Editing a minibinder against a clostridial thioesterase domain-containing protein

The starting design is a helical minibinder of 88 residues that lays its first helix against a thioesterase domain-containing protein from Clostridia. Every structure and binding effect described here is a computed estimate, untested by experiment.

Target sequence, possibly one domain of the protein: MFFREPKNNGLDCRLFGTILTQNEECPYHNLLDMYIVELAPGEAVMELPTQKEHLNSMEAVHGGVTFSLLDTVMGIAVRTQNINCVTVEANINYLKPVLKSDNLIAIGKVVKLGKKIIVTEGLINNKEGEKVAVARGTYYNTGQFLAPPAYLIEE

Starting design: MSEERIIRRLIKRLSILIMMPPEEMLNRVKKFKKEFEDKLSEETREIIKELEEKFKSLIKNVTDPEEFKKERREAIEEGIEKLSKILE

Computed backbone of the complex, before any changes:
């Protein structure tokens, strides 16, 4: 039921595979059931099928889950540019409650690729296609994410 | 961690194996099995064992790259289907 091969839309294959592996091995991403749907240069699409463990005391999806998904998808969008990064700042506007038995579709995009500071934007739609949250993020470049193969360095 | 959560993690791992070199694909299934086998039902352990054995057989016996890709995809999809039925 959950099988969906992640789509590579223009990344180097080593970079694509490394990002997929890092997400699959990340304990926090697994705690929240975050899946990569598609990667492209400067862009990432993720999904999060909502589970009981995501609910707050009112039985709606906890805002921290929604924020975590946005921070993650924006950070991965940066890593598609082969940039390792840490979050400097991120803000979220919650536009619509997320109810149980939903599927969150998150899109993160690089807006400005500066030397040290990268600005991103993100949004989440519910399974009905309604926008439930939007975000802006600022990330700090901590170096190259994936080193090139040795034969490419000789230049 | 509940068995349901462990099965969801396994499905996630299986979904990216099609992108991996054959030996790494097998190694990732072995690592998952070693980490979680104490916490899984016999039914789930049998599915993982069958998948591991299918991967070993494919690596040993299938030399045509296109046949390998096809059989690997089919094995992964079958494994995910069986695991998904446990979650229902």

Along that helix, binder Arg5 and Arg13 form salt bridges with target Asp33 and Glu24, binder Lys12 hydrogen-bonds to the target backbone, and binder Ile16 and Met19 rest on target Leu20 and Phe16. The fourth helix meets the target's N-terminal loop. Each trial edits the template, meaning the best design so far.

Q: What is the predicted binding consequence of P21K?

A: Greatly enhanced binding, and the edit enters the template. Binder Pro21, in a loop, has no lasting target contact. Lysine hydrogen-bonds to the backbone of target Ala150, pairs backbones with Tyr151, and lies against Tyr151 and Leu152. Its long side chain and the backbone NH that proline lacks probably work together to hold the target's C-terminal tail.

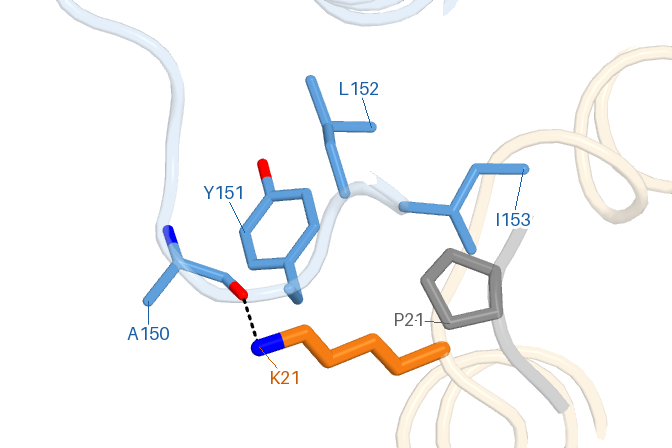
P21K, with the old side chain gray, the new one orange, and target Ala150 to Ile153 blue. Throughout, dashed lines are the polar contacts of just the one model drawn; the text counts only contacts that most of the models share.

Q: Is I16Y with I80Y a predicted improvement or a regression?

A: A large regression, so the template stands. In the first helix, binder Tyr16 keeps isoleucine's contacts with target Leu20 and Glu24 and adds Pro6. In the fourth, binder Tyr80 trades target Phe3 for Phe2. The rings may be too bulky, but their effects cannot be separated.

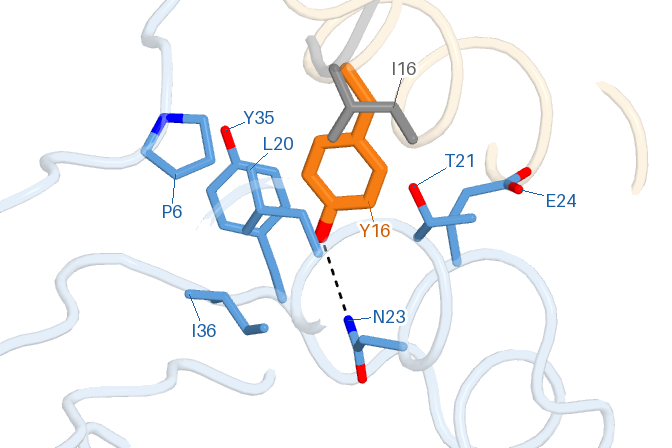
I16Y among target Pro6, Leu20, Glu24 and Tyr35.

Q: Would R9Q be expected to bind less well than the template?

A: Yes, less well, and it is dropped. Binder Arg9, in the first helix, leans on target Asn30, which glutamine only grazes. Arginine's reach or charge may suit this spot.

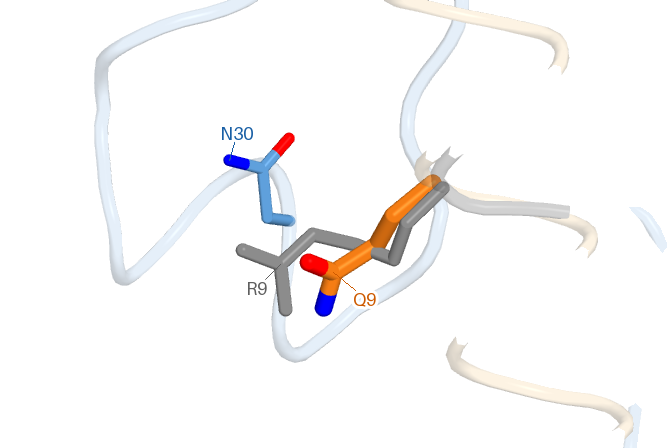
R9Q beside target Asn30.

Q: How does R5W with R9H affect modelled binding?

A: It greatly reduces it, and neither edit stays. Binder Arg5 bonds to the backbone of target Leu31 and forms salt bridges with Asp33 and Glu53. Tryptophan exchanges these for contact with target Asn30, which binder His9 still touches. Lost charge pairing is a plausible cause, though either edit could contribute.

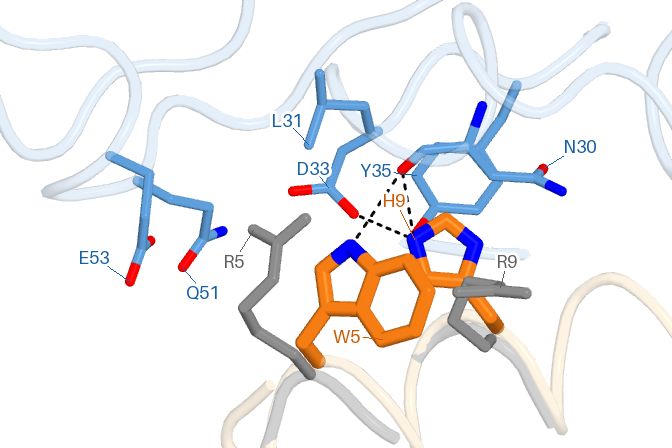
R5W and R9H near target Asn30, Leu31, Asp33 and Glu53.

Q: In predicted binding, is R73T a step forward or back?

A: A step back, so arginine stays. Binder Arg73, in the fourth helix, forms a salt bridge with target Glu5, while the short, neutral threonine finds no stable partner. The bridge probably helps secure this helix.

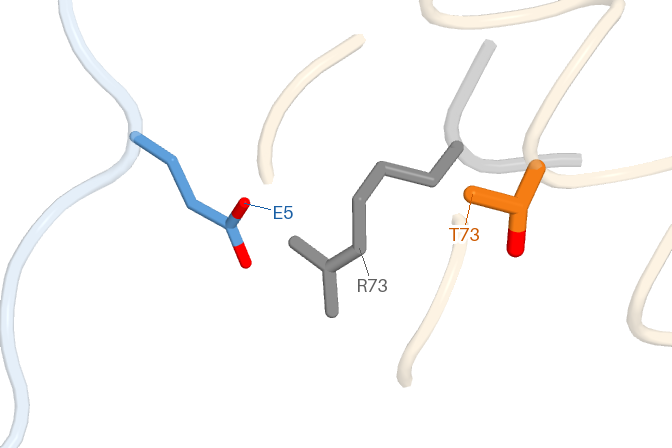
R73T beside target Glu5.

Q: Is I80V predicted to bind less well than the template?

A: Yes, and it is set aside. Both side chains touch target Phe3, but valine is a carbon smaller and may cover the ring less fully. Elsewhere, binder Arg8 stops resting against target Gln51.

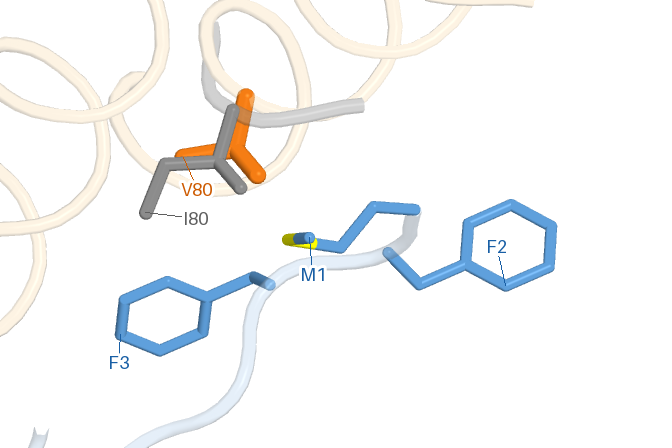
I80V with target Met1, Phe2 and Phe3.

Q: What is the computed effect of M19Q with E77M?

A: Essentially unaltered binding, and the template stays. At the end of the first helix, binder Gln19 retains methionine's contacts with target Phe16 and Gly17 and its backbone bond to Ile153, adding Leu20. In the fourth helix, binder Met77 just brushes target Glu5, where glutamate had no regular contact. The edits may each be neutral or may offset one another.

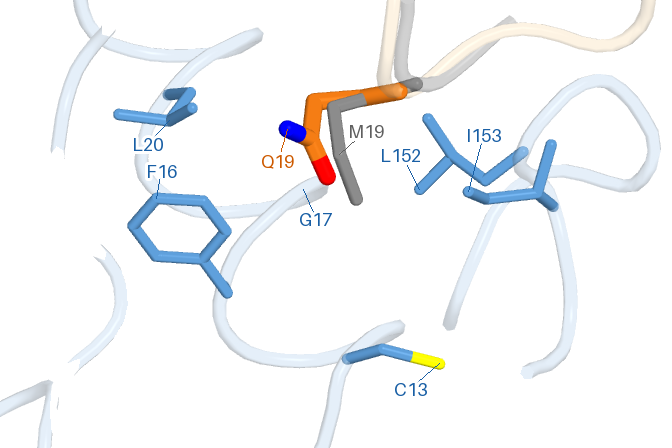
M19Q among target Phe16, Gly17, Leu20 and Ile153.

Q: Is K21E an improvement or a regression in modelled binding?

A: A regression, so lysine remains. Glutamate loses the hold of binder Lys21 on target Ala150, Tyr151 and Leu152, and binder Met19, Glu24 and Arg28 also lose contacts with the tail. Since glutamate has a backbone NH too, removing proline seems insufficient. Lysine's charge may suit a tail that ends in glutamates.

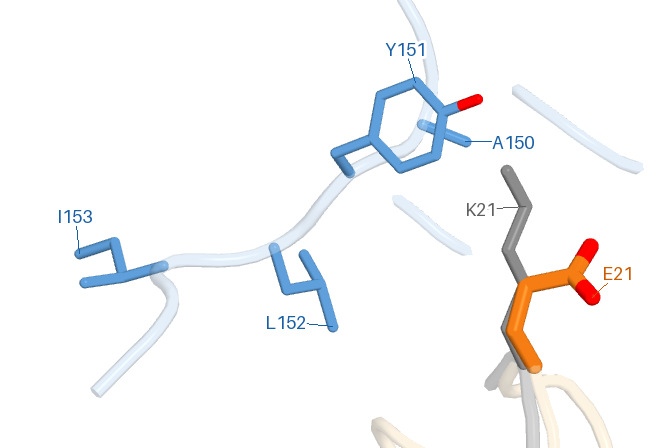
K21E beside target Ala150 to Ile153.

Q: Would M19V bind less well than the template?

A: No, it is predicted to bind better, and it joins the template. Valine preserves methionine's contacts with target Phe16, Gly17 and Ile153, and binder Lys21 now also touches target Ile153. A compact side chain may let the tail settle closer, though the contacts change too little to be sure.

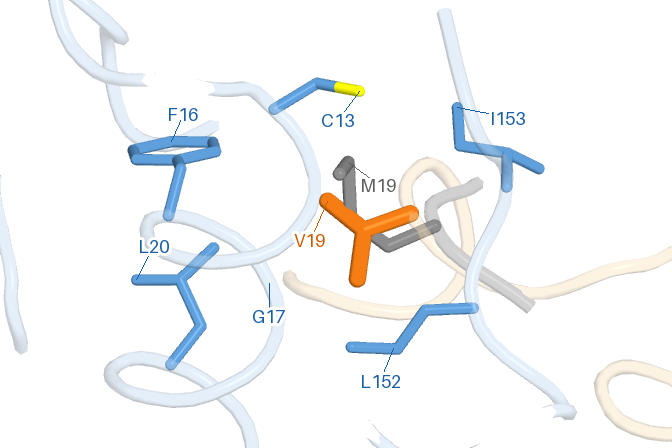
M19V among target Phe16, Gly17, Leu152 and Ile153.

Q: What does R13A do to predicted binding?

A: It leaves it about the same and is not kept. Binder Ala13, in the first helix, still touches target Glu24 but cannot make arginine's salt bridge. That bridge apparently adds little, as often happens when water competes for the charges.

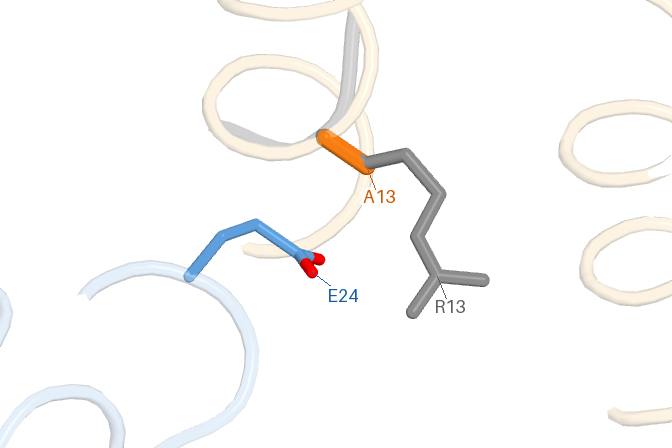
R13A beside target Glu24.

Q: Is S84E a computed gain or a loss?

A: Neither; it performs on par, and serine stays. Late in the fourth helix, binder Ser84 skims target Met1 and Phe2. Glutamate settles against the latter with no evident benefit.

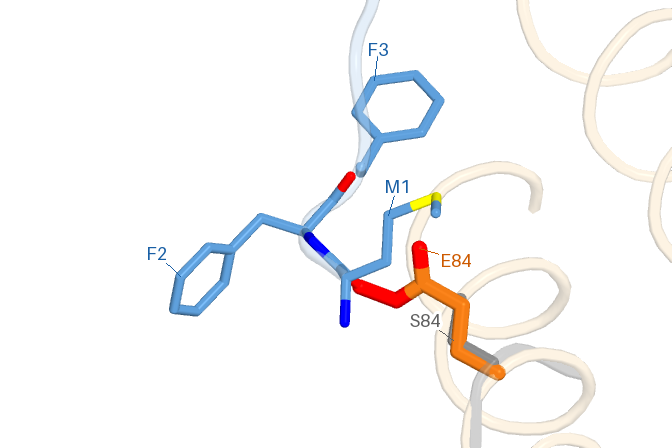
S84E with target Met1, Phe2 and Phe3.

Q: Would R5K with M20Y weaken binding?

A: No, predicted binding improves, and both edits enter the template. Binder Lys5 keeps arginine's links to target Leu31 and Asp33, loses Glu53, and adds packing against Leu31 and a bond to the Asn30 backbone. In the loop, binder Tyr20 lies against target Tyr151 and Leu152 as methionine did, and turns a packing contact with Thr21 into a hydrogen bond. Either edit, or both, could supply the gain.

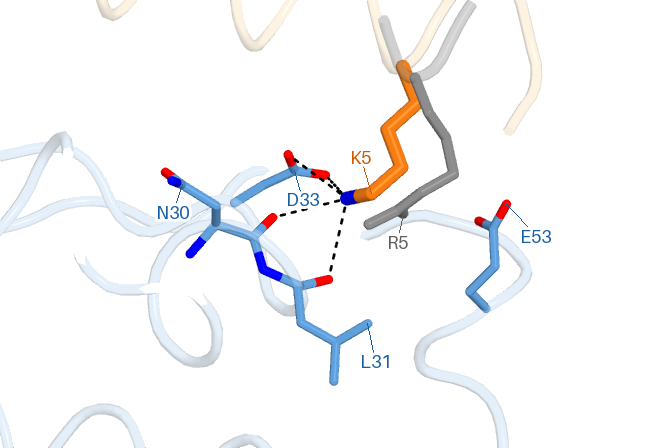
R5K near target Asn30, Leu31, Asp33 and Glu53.

Q: What is the modelled consequence of I16E?

A: Greatly reduced binding, so isoleucine stays. Binder Ile16 nestles against target Pro6, Leu20 and Glu24. Glutamate still touches the first two but brings its negative charge near the third. Repulsion and the cost of burying a charge probably outweigh the hydrogen bonds gained elsewhere.

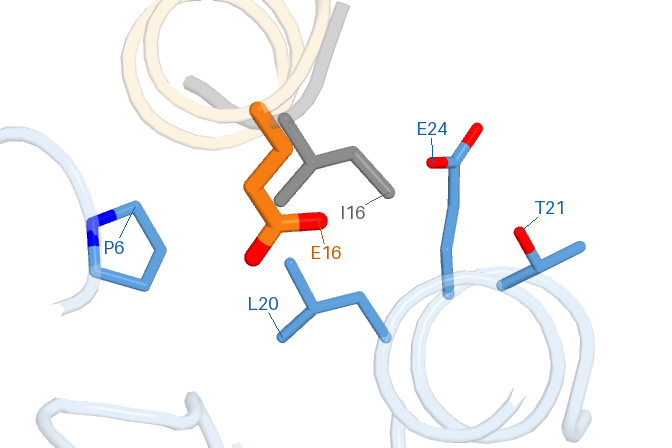
I16E among target Pro6, Leu20, Thr21 and Glu24.

Q: Does K12H with I16V improve on the template or fall behind it?

A: It falls far behind in predicted binding and is discarded. Binder Lys12 hydrogen-bonds to target Asn30 and the backbones of Asn23 and Met34, and lies along Asn23, Glu24 and Tyr35. Histidine keeps only Tyr35, while binder Val16 loses target Pro6. Both shorter side chains may contribute.

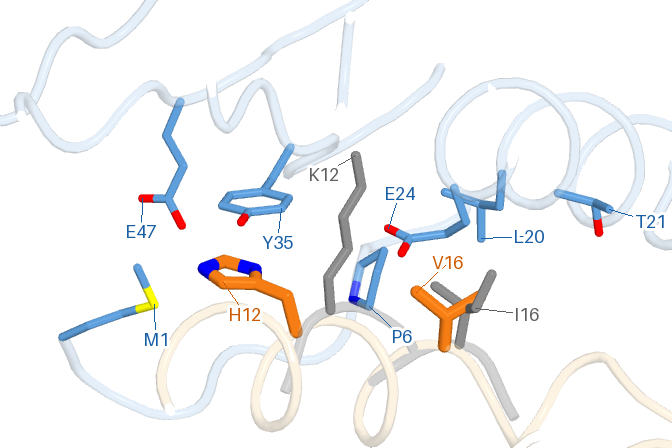
K12H and I16V with target Pro6, Leu20, Glu24 and Tyr35.

Q: Is E88K expected to bind less well than the template?

A: No, about as well, and it is not adopted. Neither side chain at the binder's C-terminus engages the target consistently, which probably explains why reversing the charge matters little.

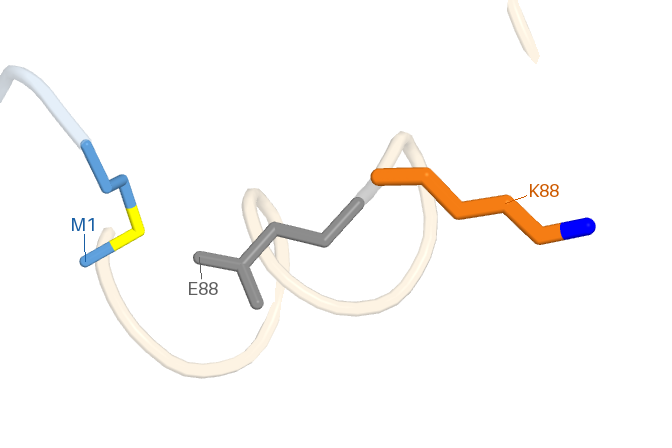
E88K with target Met1.

Q: How does predicted binding respond to I7V with S84E?

A: It is about unchanged, and the template stands. Binder position 7, in the first helix, has no settled target contact with either side chain. Binder Glu84 forms a salt bridge with target Arg4, where serine only grazes Met1. As with S84E alone, an added contact here seems to count for little.

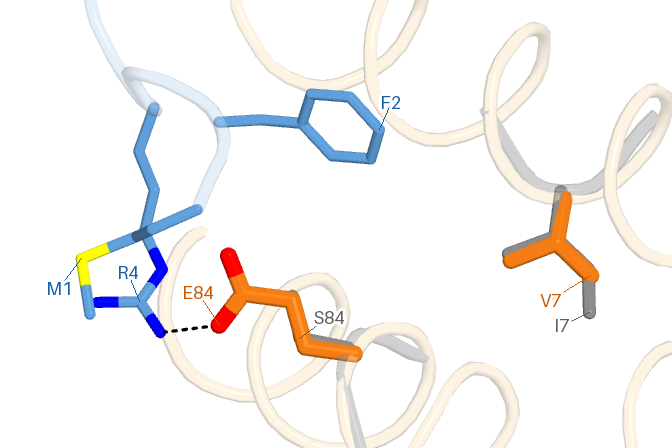
S84E and I7V with target Met1, Phe2 and Arg4.

Q: In computed binding, is K12D an improvement or a regression?

A: A large regression, so lysine is retained. Aspartate loses the hydrogen bonds of binder Lys12 to target Asn23, Asn30 and Met34 and touches only Tyr35. Backbone carbonyls need a donor, so a short acid is probably a poor replacement for a long amine.

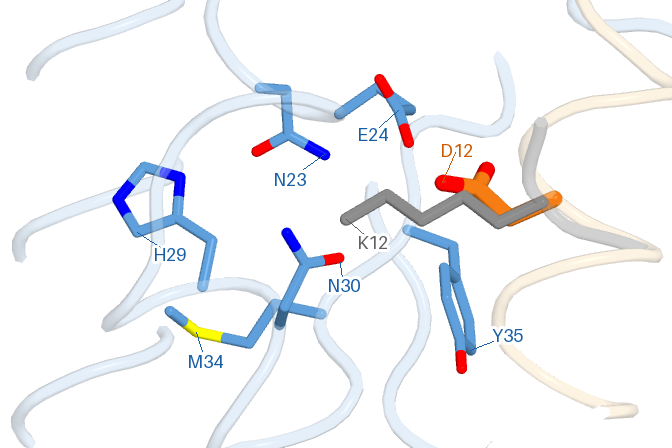
K12D among target Asn23, Glu24, Asn30, Met34 and Tyr35.

Q: Would R9K with Y20S bind less well than the template?

A: Yes, far less well by prediction, and neither edit is kept. In the template, binder Arg9 touches target Asn30, and binder Tyr20 engages target Thr21, Tyr151 and Leu152. The variant cannot be placed reliably on the target, so there are no new contacts to explain the result.

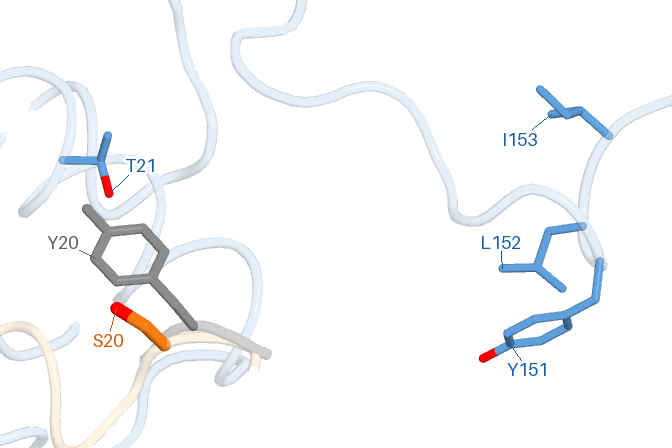
Y20S with target Thr21, Tyr151, Leu152 and Ile153.

The best design overall carries R5K, M19V, M20Y and P21K. It is predicted to bind far better than the start, and its interface is modelled with confidence.

Final design: MSEEKIIRRLIKRLSILIVYKPEEMLNRVKKFKKEFEDKLSEETREIIKELEEKFKSLIKNVTDPEEFKKERREAIEEGIEKLSKILE

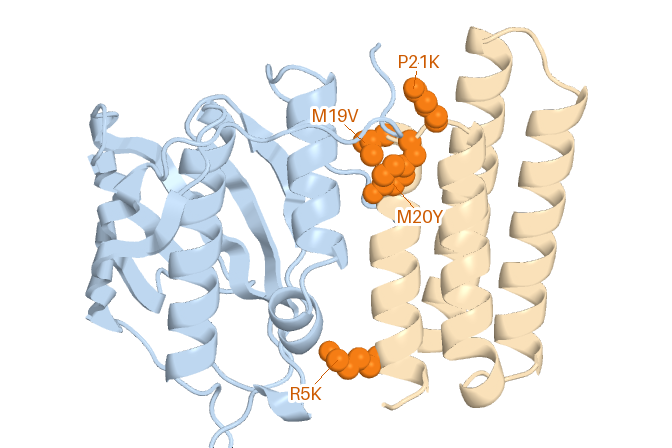
The final complex, with the target pale blue, the binder pale orange, and side chains that differ from the start as orange spheres.

The predictions favor a binder that grips the target's C-terminal tail while its first helix stays anchored. For the tail, they favor binder Lys21 along target Ala150 to Ile153 and a compact Val19 beside target Phe16. Binder Tyr20, bonded to target Thr21, is favored together with binder Lys5, which pairs with target Asp33. The first helix also calls for a long, positive hydrogen-bond donor at position 12, isoleucine at 16 against target Pro6 and Leu20, and arginine at 9. In the fourth helix, binder Arg73 and Ile80 suit target Glu5 and Phe3.

The predictions disfavor acids at binder positions 12, 16 and 21, proline at 21, and the shorter side chains tried at 9, 73 and 80. Aromatic replacements at 5, 16 and 80 and serine at 20 also fare poorly, though only in paired edits. The changes tried at 7, 13, 84 and 88 make little predicted difference.